Scientist: A helical tryptophan stands out at this site on a nucleotidyltransferase domain-containing protein from an unclassified Treponema.

The target is: MDTPSLDPVIATLLAELRASLGPAIREVWLFGSRARGDAQDGSDYDLLVVANGEVSDLKRKVQDAEWACMELHNALVSSIVYTEAQWDERKQTPFGWNIQREGKLVA

The starting nanobody, numbered sequentially, is: QVQLQESGGGLVQAGGSLRLSCAASGTLFSNNVMGWYRQAPGKERELVASIDTDGNAEYADSVKGRFTISRDNAKNTVYLQMNSLKPEDTAVYYCAVFEIRGGNPYYYDEYWGQGTQVTVSS

Here is the predicted structure of the unmutated complex.
């Protein structure tokens, strides 16, 4: 499946994030081996979630969504959570460069 | 522990040139990126230029054609040649080093210098 938004794991993650965060979500990126297309069996899904809100609350809600992916798909999701301000800063570092070059925007 | 020391800042008239230097002390991983950032009063810090160990450089649009980043891998030193300076280049310039450990380029240690003031008068 070359379209990440059709991936059942990503679909489950996004549904959970929308339910718990709603309009607070700004961007969601898939990165790492699954975005490059070189993932091996059992590789984690590496996600960046950019959302407005208090960071500890955002992280808790994202962890709940990750758990749903484990329960429904036996899939490990490893997320990085940034506020919009944090992401604006990180865009100008190697992390952000690699996301923008090879990452897949899934929301 | 990597420590960074910037030098070369100062006051210059518009149209002039400055050369910034930043030396990294200690052992530096071979897979690294060195760069220059700047922060003007009331603005967020922005990337000016970066360069990897192979010499691949990237520039902010606002400085392309005027600034040149280079590095000396033997000295672990990065340089920024700033030509055709404009008053809007006035900022504190920060050296940064990103050391990529292992095979995952999304995870790295980052080190920052204390900054050097560049002031361009009209």
């Amino acid at each position: 499946m070359d379209t990440p938004s059709l991936d059942p794991v990503i679909a489950t993650l996004l549904a959970e994030l929308r339910a718990s965060l709603g309009p607070a979500i700004r961007e969601v990126w898939l990165f790492g081996s699954r975005a490059r297309g070189d993932a091996q069996d059992g590789s984690d899904y590496d996600l960046l979630v950019v959302a407005n809100g208090e960071v500890s609350d955002l992280k808790r809600k994202v962890q709940d969504a990750e758990w749903a992916c484990m329960e429904l798909h036996n899939a490990l999701v490893s997320s990085i959570v940034y506020t919009e301000a944090q992401w604006d800063e990180r865009k100008q570092t190697p992390f952000g460069w690699n996301i923008q070059r090879e990452g897949k925007l899934v929301a | 522990q990597v420590q960074l020391q910037e030098s070369g800042g100062g006051l210059v008239q518009a149209g002039g040139s400055l050369r910034l230097s930043c030396a990294a002390s200690g052992t530096l991983f071979s897979n690294n990126v060195m760069g220059w950032y700047r922060q003007a009063p009331g603005k967020e810090r922005e990337l000016v230029a970066s360069i990897d160990t192979d010499g691949n450089a990237e520039y902010a649009d606002s400085v392309k054609g005027r600034f040149t980043i280079s590095r000396d891998n033997a000295k672990n030193t990065v340089y920024l040649q700033m030509n055709s300076l404009k008053p809007e280049d006035t900022a504190v310039y920060y050296c940064a080093v990103f050391e990529i450990r292992g095979g995952n380029p999304y995870y790295y240690d980052e080190y920052w210098g204390q900054g050097t003031q560049v002031t361009v008068s009209s």

Colleague: That is the target's Trp97, near Pro94 and Phe95. All structures and binding outcomes here are computed, not measured.

Scientist: In the binder's CDR3, Tyr108 rests on target Pro94 and Phe95, hydrogen-bonding to Thr93 and the Phe95 backbone. Would binding be better or worse after p.Tyr108Trp?

Colleague: Plainly worse, the prediction says, with no reliable pose. The larger ring may not preserve those hydrogen bonds in this arrangement.

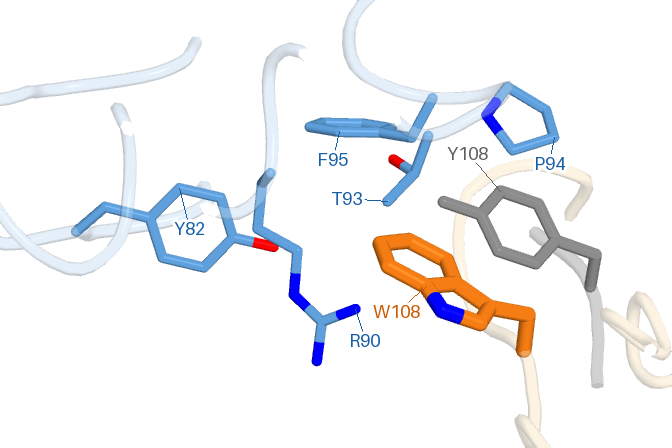
p.Tyr108Trp by target Thr93, Pro94 and Phe95, with the old side chain gray, the new orange and the target blue. Only one of the repeated predictions is pictured each time, with dashes for its possible hydrogen bonds; the discussion ignores those that don't recur across predictions.

Scientist: Binder Tyr106 contacts target Phe31, Phe95 and Ile99 and hydrogen-bonds to Glu102 and the Asn98 backbone. Evaluate p.Tyr106Gly.

Colleague: Predicted affinity falls sharply, and the pose becomes uncertain. The starting arrangement presumably depends on that ring.

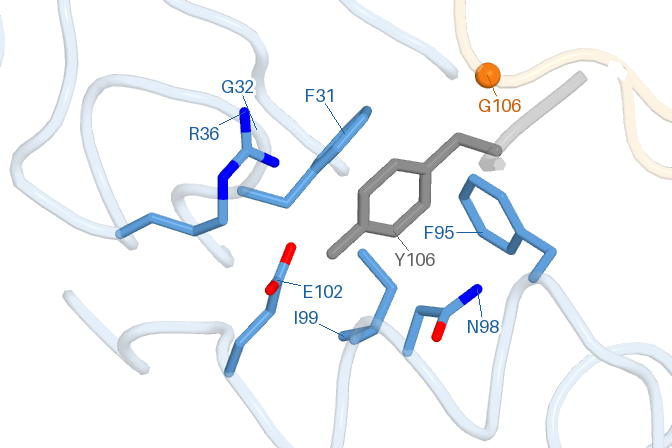
p.Tyr106Gly laid onto the earlier pose, near target Phe31, Phe95 and Glu102.

Scientist: Ser50, in CDR2, touches target Trp97. Is p.Ser50Tyr a gain-of-affinity replacement?

Colleague: Yes, predicted affinity improves, making this the running best. Tyr50 covers target Pro94 as well as Trp97, probably burying more nonpolar surface. The pose shifts: binder Val33 trades Trp97 for Pro94, and Leu47 gains Thr93 and Pro94.

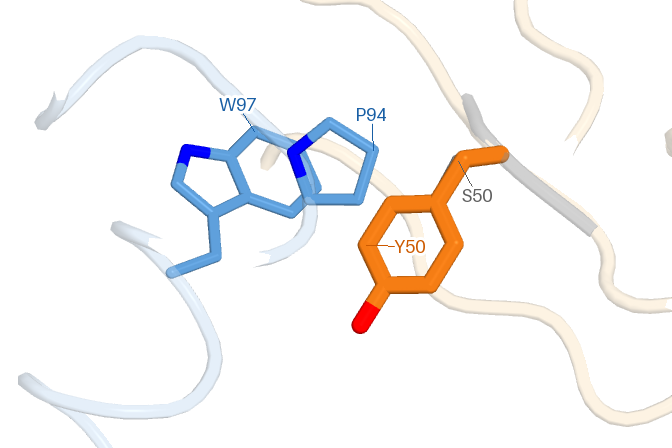
p.Ser50Tyr by target Pro94 and Trp97, with the old binder laid onto the new pose.

Scientist: Besides that Tyr50 contact, binder Pro105 and Tyr108 lie against target Phe95, with Tyr108 hydrogen-bonding to Arg90. Does p.Tyr50Trp + p.Pro105Val + p.Tyr108Arg bind more tightly than the running best?

Colleague: No, far less tightly by prediction, without a dependable pose. Arginine could repel target Arg90, but no replacement is isolated.

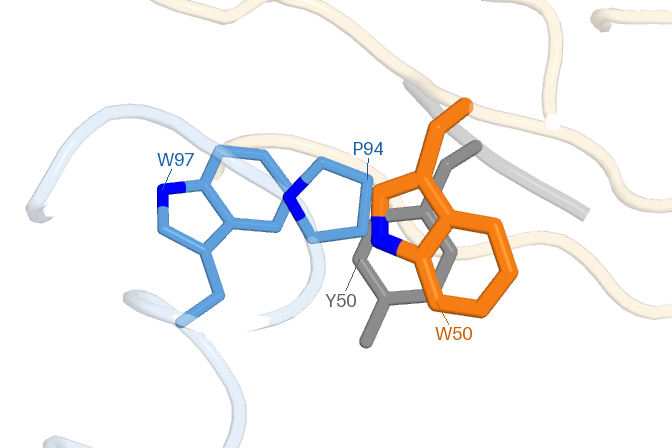
p.Tyr50Trp by target Pro94 and Trp97.

Scientist: With Tyr108 now on target Arg90 and Phe95, is p.Tyr108Trp alone tolerated?

Colleague: Yes, predicted affinity is about unchanged, so it isn't kept. Trp108 spans target Arg90, Thr93 and Phe95, while binder Glu110 loses its salt bridge to Arg90. The shifted pose seems to accommodate the larger ring.

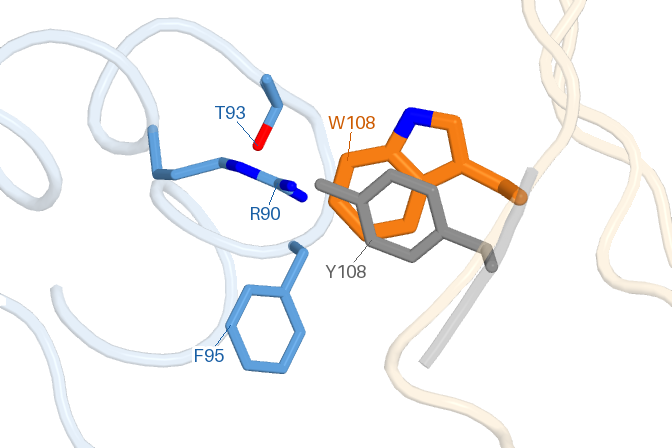
p.Tyr108Trp by target Arg90, Thr93 and Phe95.

Scientist: Binder Tyr106 now contacts target Phe31, Ile80, Phe95 and Ile99 and hydrogen-bonds to Asn98. Tyr107 grazes Ser79 and Ile80, and Tyr50 covers Pro94 and Trp97. Better or worse after p.Tyr50Phe + p.Tyr106Lys + p.Tyr107His?

Colleague: Much worse, apparently, with no trustworthy pose predicted. Lysine's charge may suit that nonpolar patch poorly, though the other replacements could contribute.

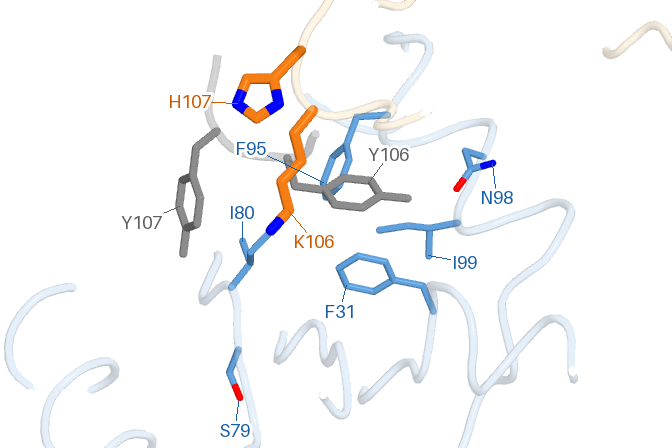
p.Tyr106Lys and p.Tyr107His near target Phe31, Ile80 and Phe95.

Scientist: Tyr50 and Tyr107 sit as before, and binder Glu110 pairs with target Arg90. What does p.Tyr50Ser + p.Tyr107Asn + p.Glu110Gln do to affinity?

Colleague: Predicted affinity drops steeply, and no pose is convincing. Giving up aromatic surface and a charge together may be too much.

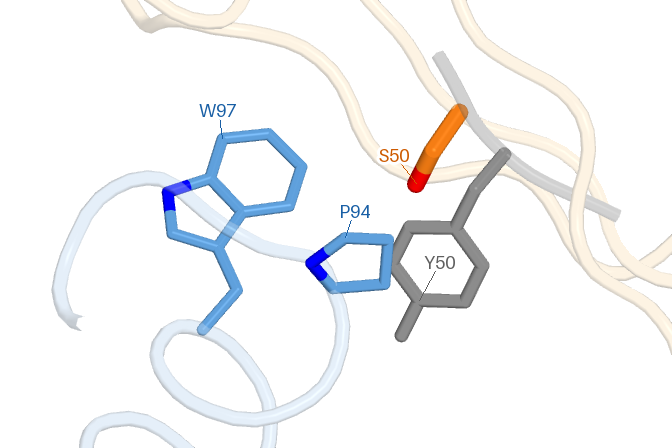
p.Tyr50Ser by target Pro94 and Trp97.

Scientist: Glu58, in CDR2, leans on target Trp97 and forms a salt bridge with Arg101. Is p.Glu58Ile a gain?

Colleague: No, it greatly reduces predicted affinity and leaves the pose unsettled. A branched, nonpolar side chain probably makes a poor neighbour for that arginine.

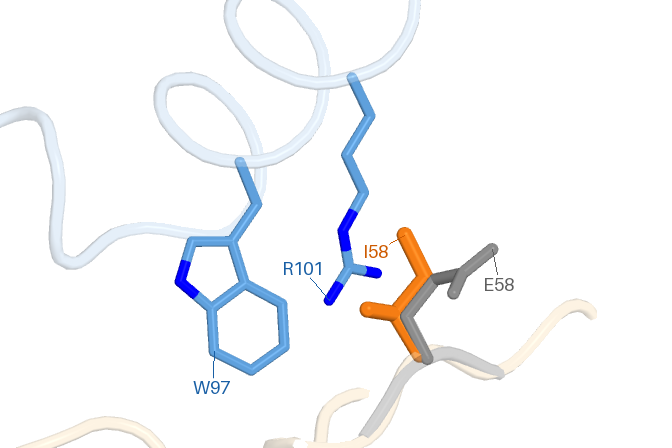
p.Glu58Ile laid onto the earlier pose, by target Trp97 and Arg101.

Scientist: Binder Tyr106 still occupies the patch around target Phe31 and Phe95. Does the p.Tyr106Val candidate bind more tightly?

Colleague: No, far less tightly in the prediction, with no credible pose. Valine may be too short to replace the ring, while still restricting the backbone.

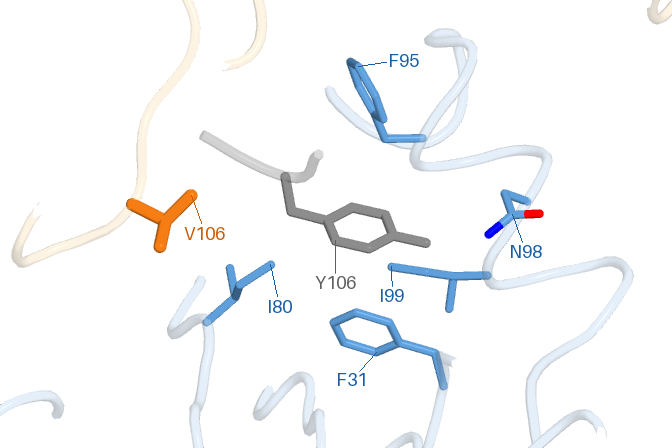
p.Tyr106Val laid onto the earlier pose, near target Phe31, Ile80 and Phe95.

Scientist: Binder Tyr59 brushes target Trp97, Tyr107 brushes Ser79 and Ile80, and Tyr108 meets Arg90 and Phe95. Is p.Tyr59Trp + p.Tyr107Gln + p.Tyr108Trp tolerated?

Colleague: Yes, with similar predicted affinity, and the running best stands. Trp59's backbone hydrogen-bonds to target Arg101, Trp108 lies on Thr93 and Phe95, and Gln107 has no lasting contact. Gains and losses may cancel.

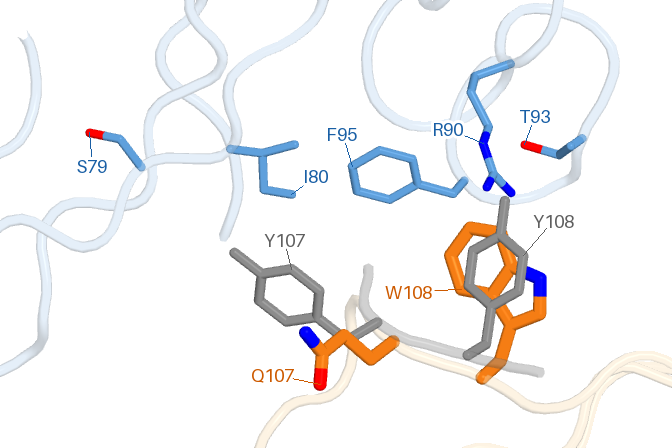
p.Tyr107Gln and p.Tyr108Trp near target Ile80, Thr93 and Phe95.

Scientist: Tyr106 retains that patch and its hydrogen bond to target Asn98. Better or worse after p.Tyr106Gly on this running best?

Colleague: Better, by prediction, and it is carried forward. Gly106's backbone hydrogen-bonds to target Tyr82. Binder Asn104 and Tyr107 settle on Ile80, and Tyr107 hydrogen-bonds to the Val81 backbone, though Glu110 loses Arg90. Glycine's flexibility, which valine lacks, may let the loop lie along this strand. The same replacement fares badly in the starting design, so Tyr50's shifted pose seems to enable it.

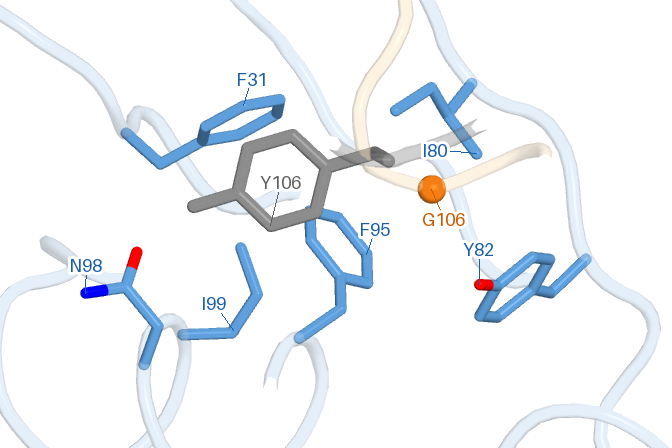
p.Tyr106Gly near target Ile80, Tyr82 and Phe95.

Scientist: Binder Glu58 presses on target Trp97 and Arg101, keeping its salt bridge. Evaluate p.Glu58Thr.

Colleague: Predicted affinity decreases greatly. Thr58 keeps only Trp97, binder Tyr59 loses its backbone bond to Arg101, and Leu47 loses packing against Gln92 and Thr93. Like isoleucine, threonine branches near the backbone, which may fit badly here.

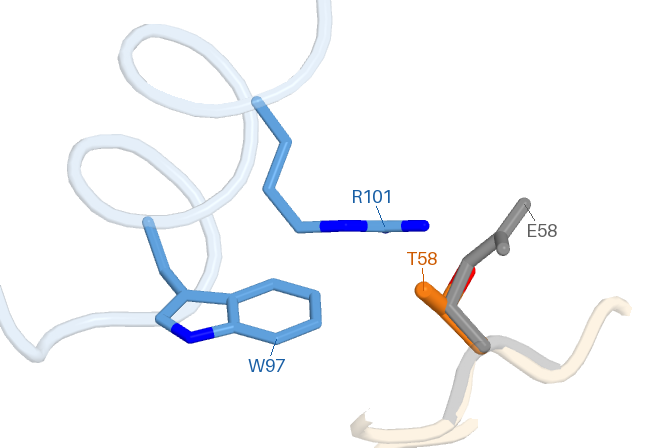
p.Glu58Thr by target Trp97 and Arg101, with the old binder laid onto the new pose.

Scientist: Glu58 holds those same contacts, Tyr108 only skims target Tyr82, Arg90, Thr93 and Phe95, and Glu110 has no steady partner. Is p.Glu58Asn + p.Tyr108Trp + p.Glu110Leu a gain?

Colleague: Yes, predicted affinity improves, giving a new running best. Asn58 touches target Trp97, Trp108 nestles against Arg90, Thr93 and Phe95, and Leu110 stays unengaged. Binder Pro105 gains Ile80, and Lys64 no longer sits near the like-charged target Arg101. Fuller packing may help, but the credit can't be divided. The Arg101 salt bridge is evidently dispensable in this combination.

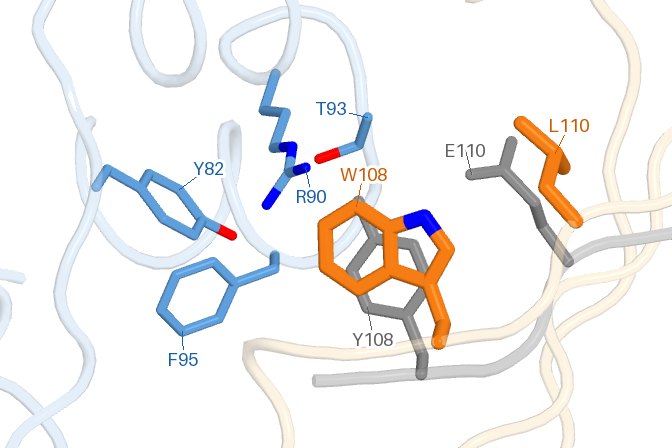
p.Tyr108Trp and p.Glu110Leu near target Arg90, Thr93 and Phe95.

Scientist: Binder Tyr50 covers target Pro94 and Trp97, while Thr53 and Ile100 make no steady contact. Does p.Tyr50Ser + p.Thr53Val + p.Ile100Pro bind more tightly?

Colleague: No, about as tightly by prediction, so it isn't kept. Ser50 retains target Pro94, binder Leu47 regains it, and Val53 and Pro100 stay unengaged. Perhaps the remodelled CDR3 makes Tyr50 less necessary.

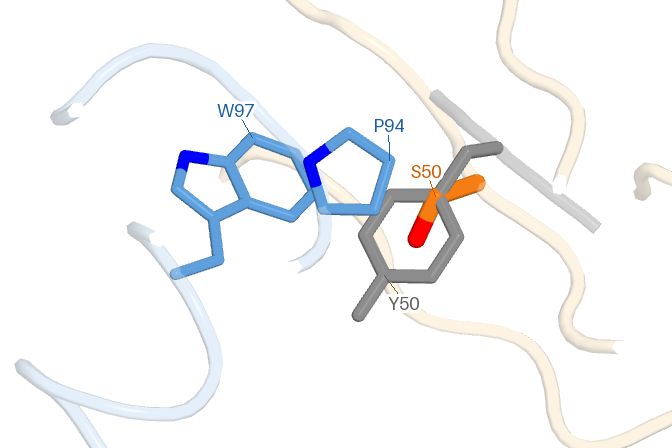
p.Tyr50Ser by target Pro94 and Trp97.

Scientist: Tyr50 sits as before, binder Phe98 rests on target Thr93 and Pro94, and Gly106 bonds to Tyr82. Is p.Tyr50Gly + p.Phe98Asn + p.Gly106Phe tolerated?

Colleague: No, much predicted affinity is lost, along with any reliable pose. Uncovering Pro94 or crowding the strand could each be responsible.

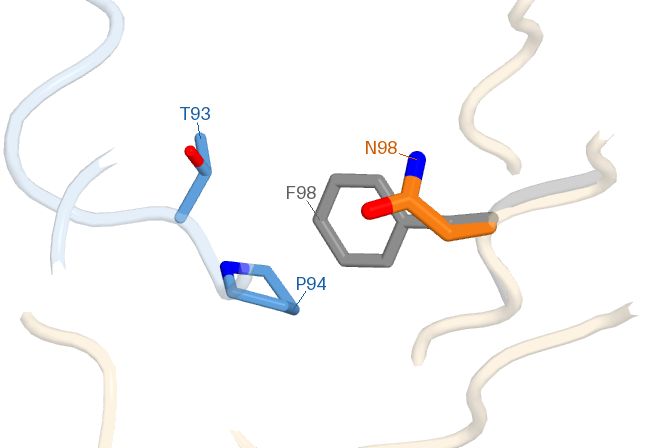
p.Phe98Asn laid onto the earlier pose, by target Thr93 and Pro94.

Scientist: Phe98 keeps those partners, binder Asn104 touches target Ile80, and Pro105 contacts Phe31, Ile80 and Phe95. Better or worse after p.Phe98Tyr + p.Asn104Leu + p.Pro105Ile?

Colleague: Far worse, as modelled. Tyr98 preserves its contacts, but Leu104 disengages and Ile105 keeps only Ile80. That points toward a disturbed loop tip, without isolating a cause.

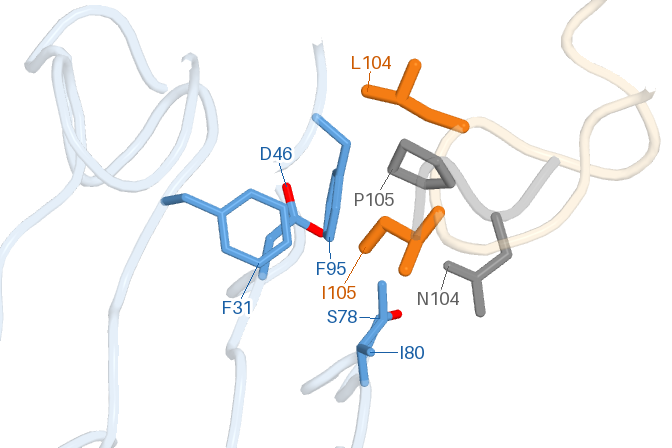
p.Asn104Leu and p.Pro105Ile near target Phe31, Ile80 and Phe95.

Scientist: Binder Gly102 has no steady target contact. Evaluate p.Gly102Asn.

Colleague: There is no discernible effect on predicted affinity, and it isn't kept. Asn102 also stays clear of the target, which likely explains it.

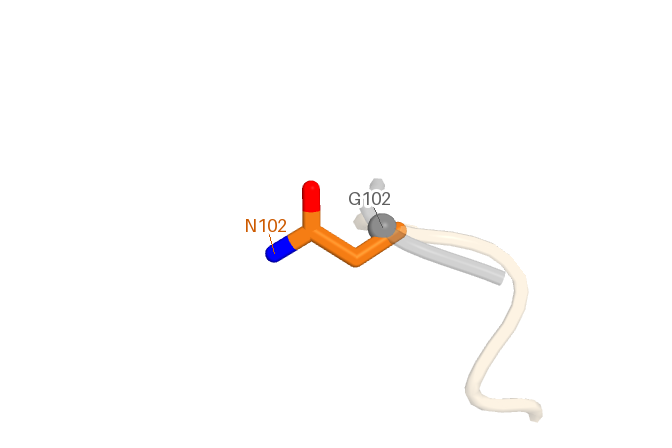
p.Gly102Asn, with no target residue close enough to draw.

Scientist: Which design is best overall?

Colleague: The one carrying p.Ser50Tyr + p.Glu58Asn + p.Tyr106Gly + p.Tyr108Trp + p.Glu110Leu. It is predicted to bind far better than the start, with moderate confidence in the interface.

Its sequence is: QVQLQESGGGLVQAGGSLRLSCAASGTLFSNNVMGWYRQAPGKERELVAYIDTDGNANYADSVKGRFTISRDNAKNTVYLQMNSLKPEDTAVYYCAVFEIRGGNPGYWDLYWGQGTQVTVSS

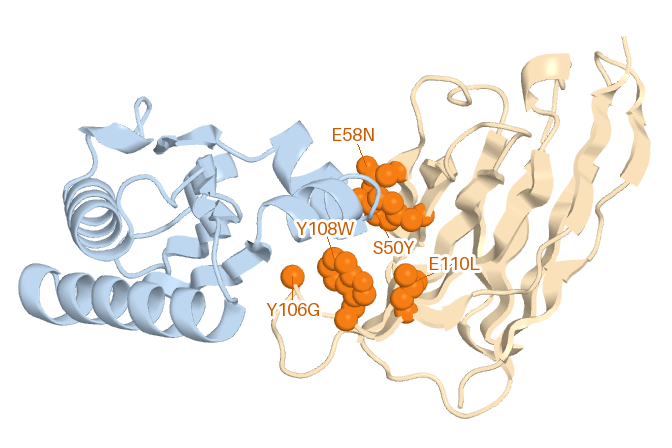
The final complex, target pale blue and binder pale orange, with changed side chains as orange spheres.

Scientist: So what does this target want from a binder?

Colleague: The predictions favor nonpolar cover over target Pro94 and Trp97, supplied by binder Val33, Leu47, Tyr50 and Phe98, although Ser50 can suffice in a later combination. Binder Tyr37 and Leu47 hydrogen-bond to target Gln92, and Tyr59's backbone to Arg101.

In CDR3, they favor Pro105 against target Phe31, Ile80 and Phe95, a flexible Gly106 beside Tyr82, Tyr107 along Ile80 and Val81, and an aromatic ring at 108 over Arg90, Thr93 and Phe95. Binder position 58 suits glutamate or, in the final combination, asparagine.

They disfavor isoleucine or threonine at 58 and valine at 106, and combinations replacing Pro105 fare badly. The preferences for Gly106 and Trp108 depend on context, so avoid either without the supporting pose.